# Mutating a minibinder against an AsnC family protein

The target is an AsnC family protein from Rhodobacterales, and the sequence used may represent a single domain of it. The binder is an 88-residue minibinder. Every structure and binding effect described here is computed, not measured.

Target sequence: MTCVFIQIRCAPGKTYQVADALSLKEVHSEMYSTSGDFDLLLKIYVPEGKDVGRYINELIGPIEGIQRTLTTLTFSAF

Starting design: SKVIEQMLDGKRFVFTLSDDGNTLTVTITDKDGTRTFVVDLIKAEKGDVLKIDDIKITILDVTKERVTLAVDFQDGNNEYRFILNFAR

The binder lays its last strand, strand 8, alongside the target's C-terminal strand. Backbone hydrogen bonds run from binder N77, E79, R81, I83, N85 and A87 to the stretch between target T69 and A77. Binder I4, Q6, F82 and L84 gather around target F75. Near the target's helix, binder L8 meets target V52, binder Y80 meets target G53, and the loop holding binder D9 and G10 hydrogen-bonds to target D51.

All mutations are in the binder. Each variant is made from, and compared with, the best design so far, called the current lead.

## L24F

Binder L24, in strand 3, has no steady contact with the target. Replacing it with phenylalanine is predicted to improve binding, and the variant becomes the current lead. F24 makes no steady contact either, so the interface does not explain the gain. The larger ring may help the binder's own packing.

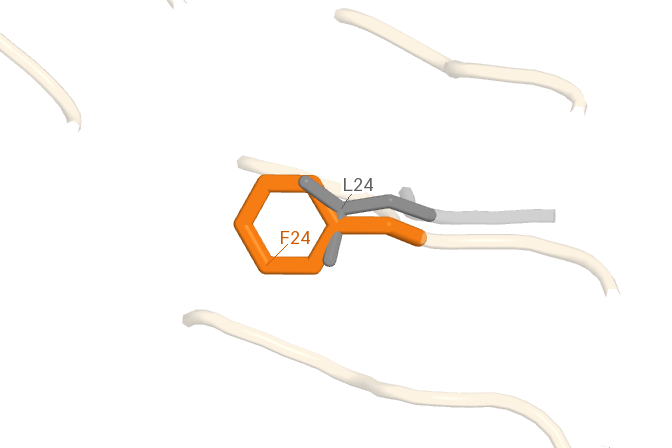
Binder L24F, with no target residue near enough to draw; close-ups show old side chains in gray, new ones in orange and target residues in blue. Dashes in these pictures mark polar contacts in a single prediction; the description keeps to bonds found in a majority of the models.

## R81W

Midway along strand 8, binder R81 rests against target L70 and T72, while its backbone pairs with target T71 and L73. Tryptophan here is predicted to impair binding severely. No reliable bound arrangement emerges, so there are no new contacts to inspect. A broad, rigid ring may be unable to lie where the flexible arginine does.

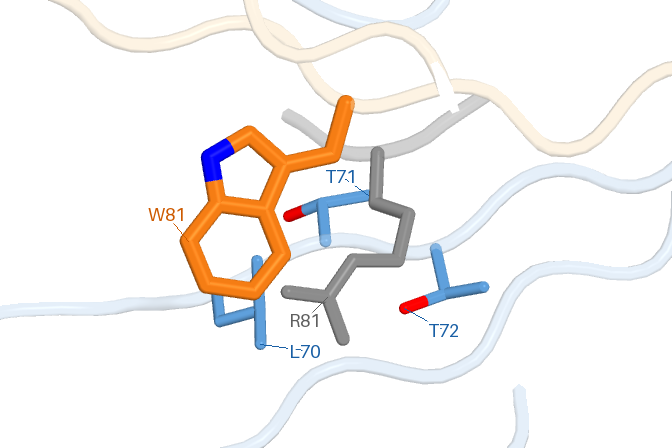
R81W overlaid on the lead's pose, with target L70, T71 and T72.

## A87V

Binder A87 ends the strand pairing, bonding to the backbone of target A77 and touching target F78. With valine, predicted binding is essentially unchanged, and the lead stays. V87 keeps both interactions, suggesting that the extra methyl groups fit but add little.

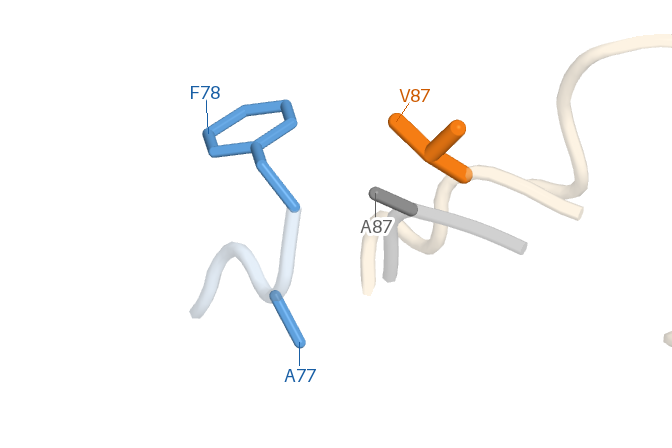
A87V beside target A77 and F78.

## R81T

Threonine, a small residue common in strands, replaces the binder arginine lying across target L70 and T72. The prediction is that binding is greatly impaired, and the complex has no dependable pose. Excess bulk cannot be the whole problem at this position, and threonine may be too short to cover the same surface.

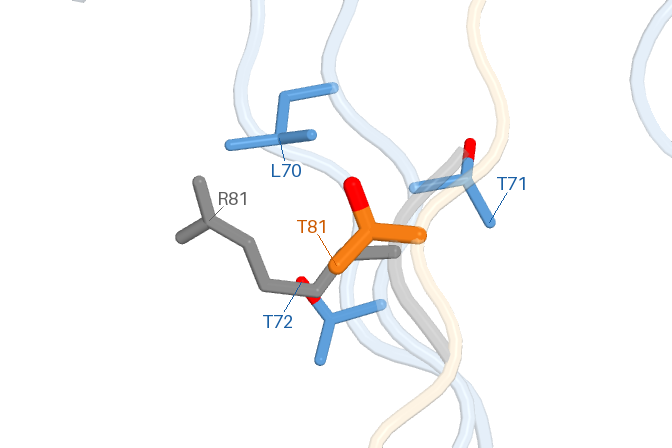
R81T superimposed on the lead's pose, with target L70, T71 and T72.

## R81P

This mutation puts proline at binder R81, whose backbone bonds to target T71 and L73. A large impairment of binding is predicted, again without a trustworthy docked structure. Proline probably gives up arginine's reach, and it also lacks the backbone NH used in strand pairing.

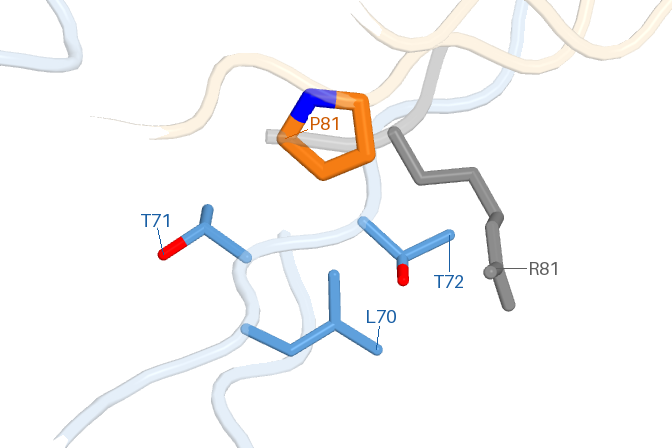
R81P placed on the lead's pose, with target L70, T71 and T72.

## N85E

Binder N85 pairs with the backbone of target F75 and A77, makes a further hydrogen bond to the F75 backbone, and touches target S76. Glutamate leaves predicted binding about level and is not adopted. E85 retains the pairing, loses the extra bond and trades S76 for target F78. The backbone seems to matter more here than the side chain.

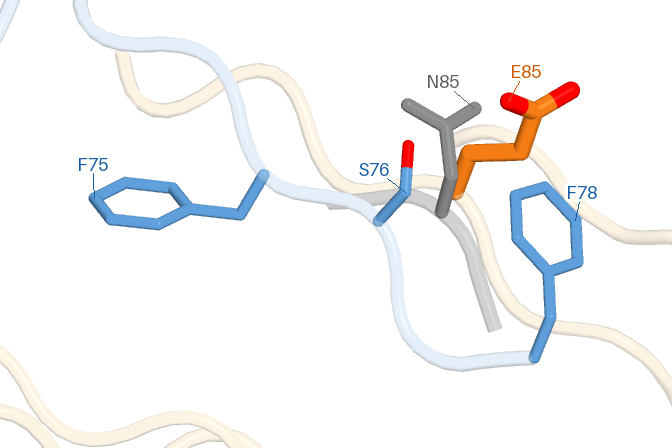
N85E with target F75, S76 and F78.

## R66E

In the current lead, binder R66 reaches from strand 7 to target F78. Reversing its charge is predicted to make little difference to binding, so arginine stays. E66 only grazes F78, and binder N85 loses its extra bond to target F75. Both contacts appear dispensable.

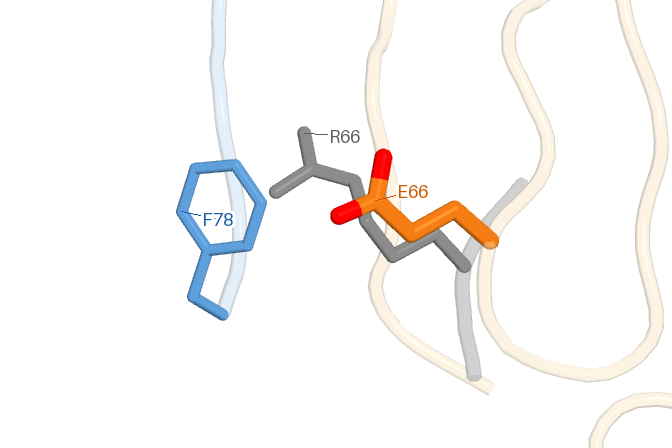
R66E next to target F78.

## R81Y

Tyrosine offers a ring with a polar tip in place of binder R81 and its contacts with target L70 and T72. It is predicted to impair binding sharply, and no credible pose is found. Aromatic, short and cyclic replacements have now fared alike. The site may need a long, flexible side chain, a positive charge, or both.

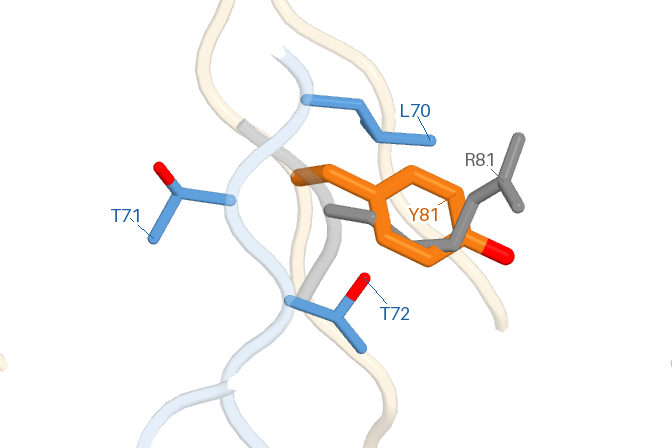
R81Y laid over the lead's pose, with target L70, T71 and T72.

## K2E

Binder K2, at the start of strand 1, only brushes target A77. The change to glutamate is predicted to impair binding and is dropped. E2 sits more firmly against A77, but binder A87 loses its hold on target A77 and F78, and binder N85 leaves target S76. The new contact apparently comes at the cost of fraying the end of the paired strand.

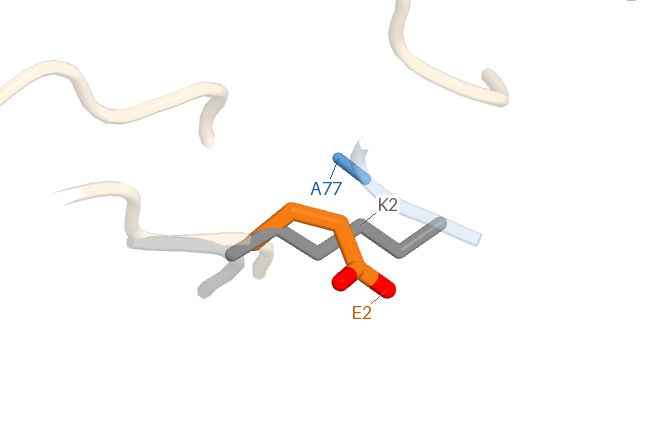
K2E beside target A77.

## I83L

Binder I83 lies against target T74 and pairs with the backbone of target L73 and F75. Its isomer leucine has no appreciable effect on predicted binding, and the lead is unchanged. L83 preserves these contacts, although binder R81 slips off target L70 and binder N85 loses its extra bond. Either medium-sized aliphatic shape seems acceptable.

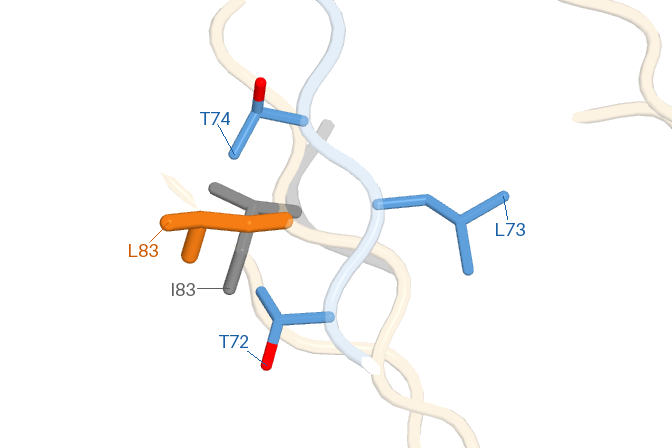
I83L with target T72, L73 and T74.

## A87L

Leucine replaces binder A87, which bonds to target A77 and touches target F78. Binding is predicted to stay much the same, so alanine remains. As with valine, the contacts are unaltered, which suggests spare room with little to gain from filling it.

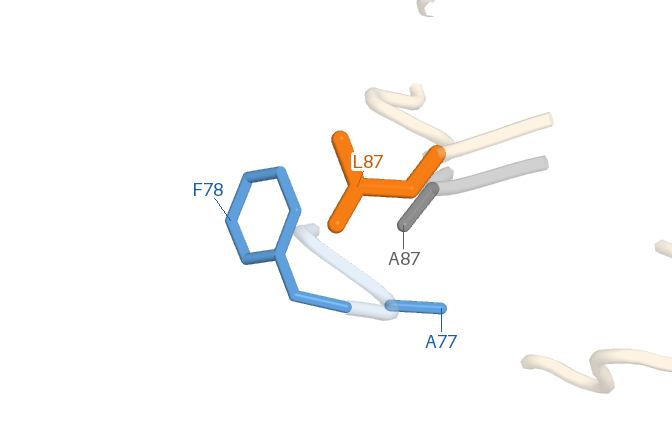
A87L beside target A77 and F78.

## E79Q and F86I

Binder E79 pairs with target T69 and T71 and leans on target L70, while binder F86 rests on target A77. Together, the mutations are predicted to be roughly neutral for binding, and neither is kept.

Q79 matches the glutamate's contacts, and I86 shifts to target F78. Binder I4 also reaches F78, and binder M7 engages target D51 and V52. Meanwhile binder R81 leaves target L70, and binder N85 loses its extra bond and its contact with target S76. Gains and losses may cancel, though the mutations' separate effects are unknown.

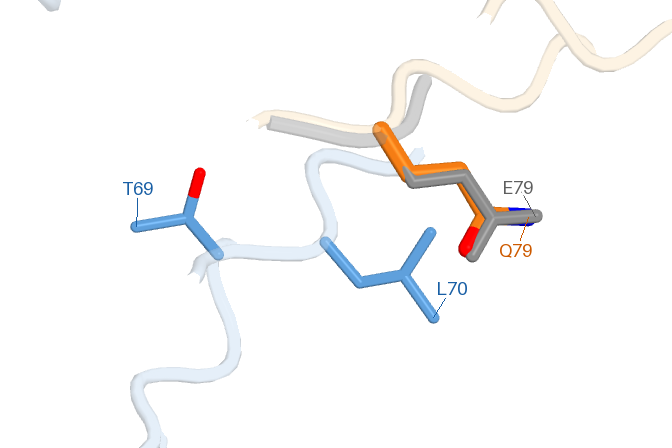
E79Q with target T69 and L70.

## I83Y

Here tyrosine takes over from binder I83, the residue lying on target T74. Predicted binding is impaired, and the variant is set aside. Y83 keeps the backbone pairing and spreads onto target T72, which binder R81 no longer touches. Binder N85 also loses its extra bond and its contact with target S76. Since leucine is tolerated, the likely problem is a ring that crowds its neighbors.

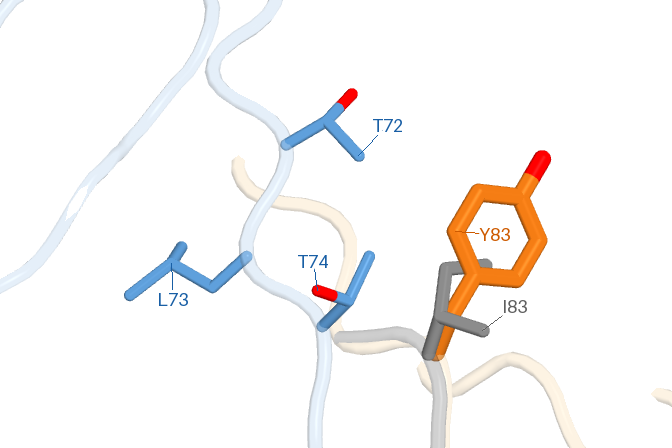
I83Y with target T72, L73 and T74.

## E79I

Binder E79, which contacts target L70 and pairs with target T69 and T71, becomes isoleucine. The predicted effect on binding is negligible, and the lead stands. I79 makes the same contacts, so neither charge nor polarity appears necessary here.

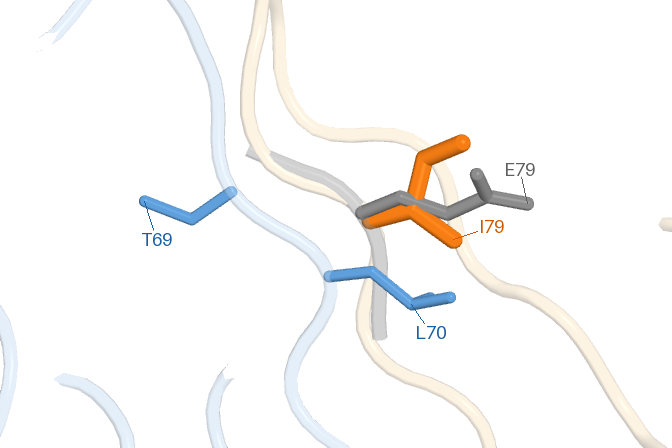
E79I with target T69 and L70.

## F86N

Binder F86, resting on target A77, is replaced by the small, polar asparagine. This is predicted to impair binding heavily, leaving no convincing model of the complex. Isoleucine was tolerated here alongside E79Q, so the need is probably for hydrophobic bulk rather than a ring, whether to cover the target or to support the binder's fold.

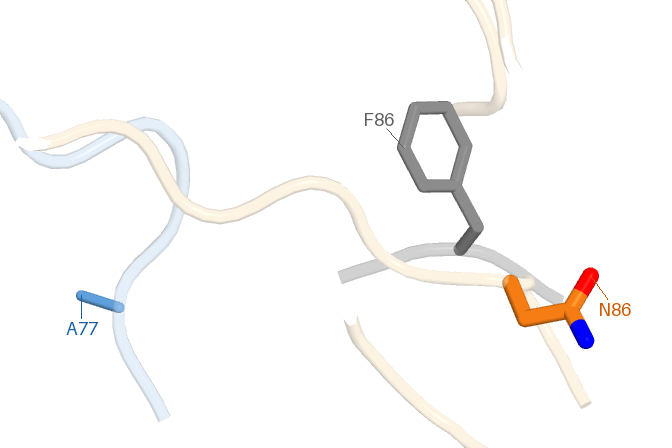
F86N overlaid on the lead's pose, with target A77.

## D9L

Binder D9 sits in the loop after strand 1 and shares a backbone hydrogen bond with target D51. Leucine is predicted to improve binding, and this variant takes over as the current lead.

L9 keeps the bond and settles against target G53 and R54, while binder N77 gains a hydrogen bond to the backbone of target Q67. Two effects plausibly combine: a negative charge is removed from beside D51, and a nonpolar side chain covers the helix surface left open by glycine.

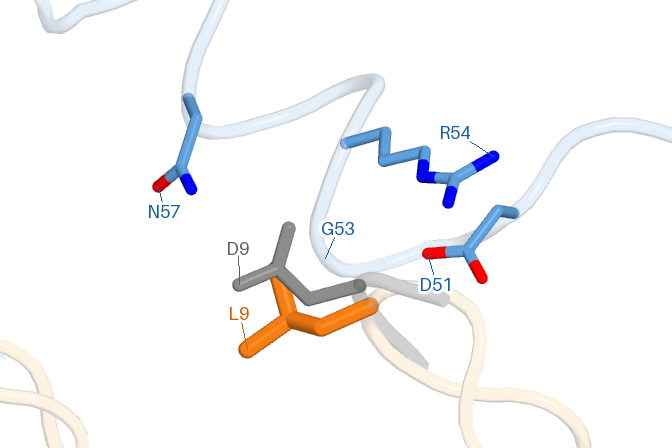
D9L with target D51, G53, R54 and N57.

## I4S and N78T

Binder I4 contacts target F75 and A77, and binder N78 hydrogen-bonds to target T69. Changing both is predicted to impair binding substantially, so neither mutation goes forward.

S4 reaches F75 but not A77, and T78 scarcely meets target N57 and T69. Binder N77 loses its bond to target Q67, binder R81 leaves target L70, and binder N85 no longer pairs with target F75. The strand seems to loosen at both ends, but the loss cannot be assigned to either mutation alone.

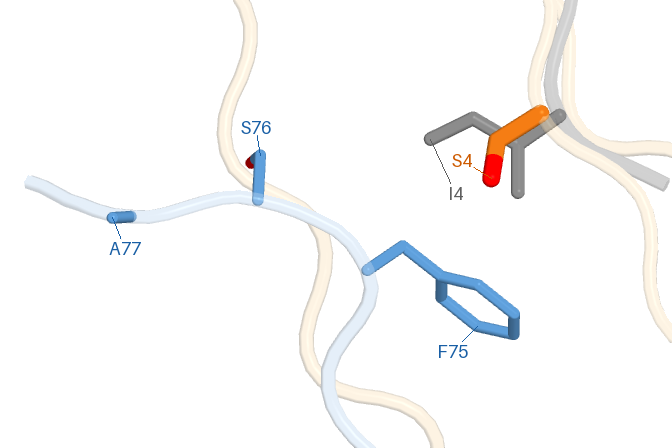
I4S with target F75, S76 and A77.

## R12T and D72N

Neither binder R12, in strand 2, nor binder D72, in strand 7, touches the target steadily. The pair of mutations is predicted to improve binding, and both enter the current lead. The new residues also lack steady target contacts, but binder R81 now hydrogen-bonds to target T72 instead of simply resting on it. Removing a charge from the adjacent binder strand might free the arginine to do so, although neither mutation is tested alone.

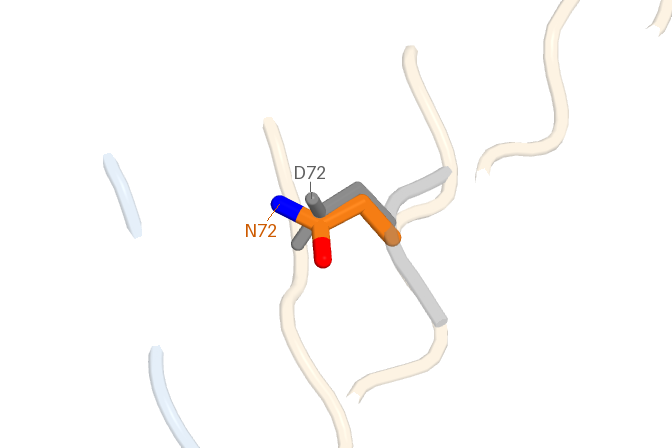
Binder D72N, with no target residue near enough to draw.

## L9D and N72D

Binder L9 bonds to target D51 and covers target G53, while binder N72 has no steady target contact. Restoring both aspartates is predicted to impair binding markedly, and the lead is retained.

D9 keeps the backbone bond but leaves G53 and brings its charge close to D51. Binder R81 goes back to resting on target T72 without a hydrogen bond. This fits the earlier gains, and shows that R12T, still present, cannot sustain them. It does not separate the two reversions.

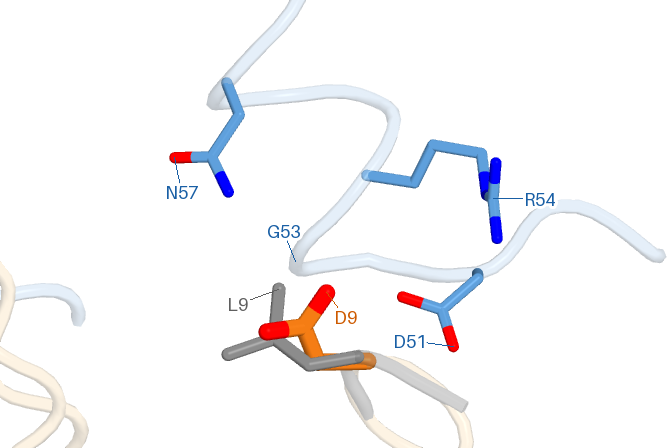
L9D with target D51, G53, R54 and N57.

## What this target wants from a binder

The best design carries D9L, R12T, L24F and D72N. It is predicted to bind far better than the starting design, with a confidently modelled interface.

Final design: SKVIEQMLLGKTFVFTLSDDGNTFTVTITDKDGTRTFVVDLIKAEKGDVLKIDDIKITILDVTKERVTLAVNFQDGNNEYRFILNFAR

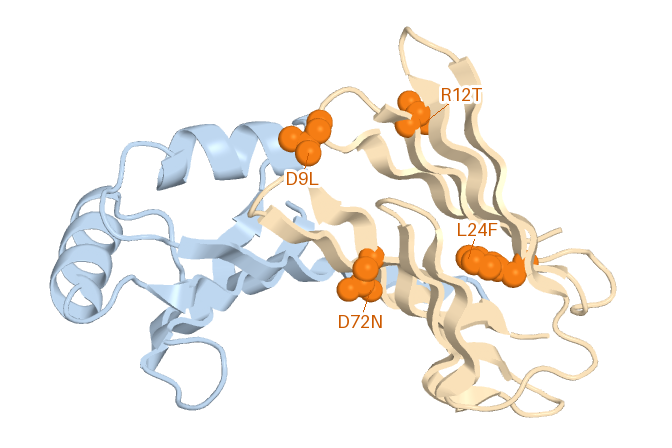
The final complex, with the target in pale blue, the binder in pale orange and side chains that differ from the start as orange spheres.

The predictions favor a binder strand that pairs without interruption along target T69 to A77. At its center, they favor arginine at binder position 81, over target L70 and T72, where tryptophan, tyrosine, threonine and proline are all strongly disfavored. Binder position 83 suits isoleucine or leucine rather than tyrosine, and position 86 appears to need a sizeable hydrophobic residue. Binder positions 66, 79, 85 and 87 tolerate the replacements tried, without benefit.

Beside the strand, the predictions favor leucine over aspartate at binder position 9, near target D51 and G53. The binder's cluster of I4, Q6, F82 and L84 around target F75 persists, though it is little tested. Glutamate at binder position 2 and the combination of I4S and N78T are best avoided. Away from the interface, the models prefer binder F24 and the pair T12 and N72, probably through indirect effects on the binder's own structure.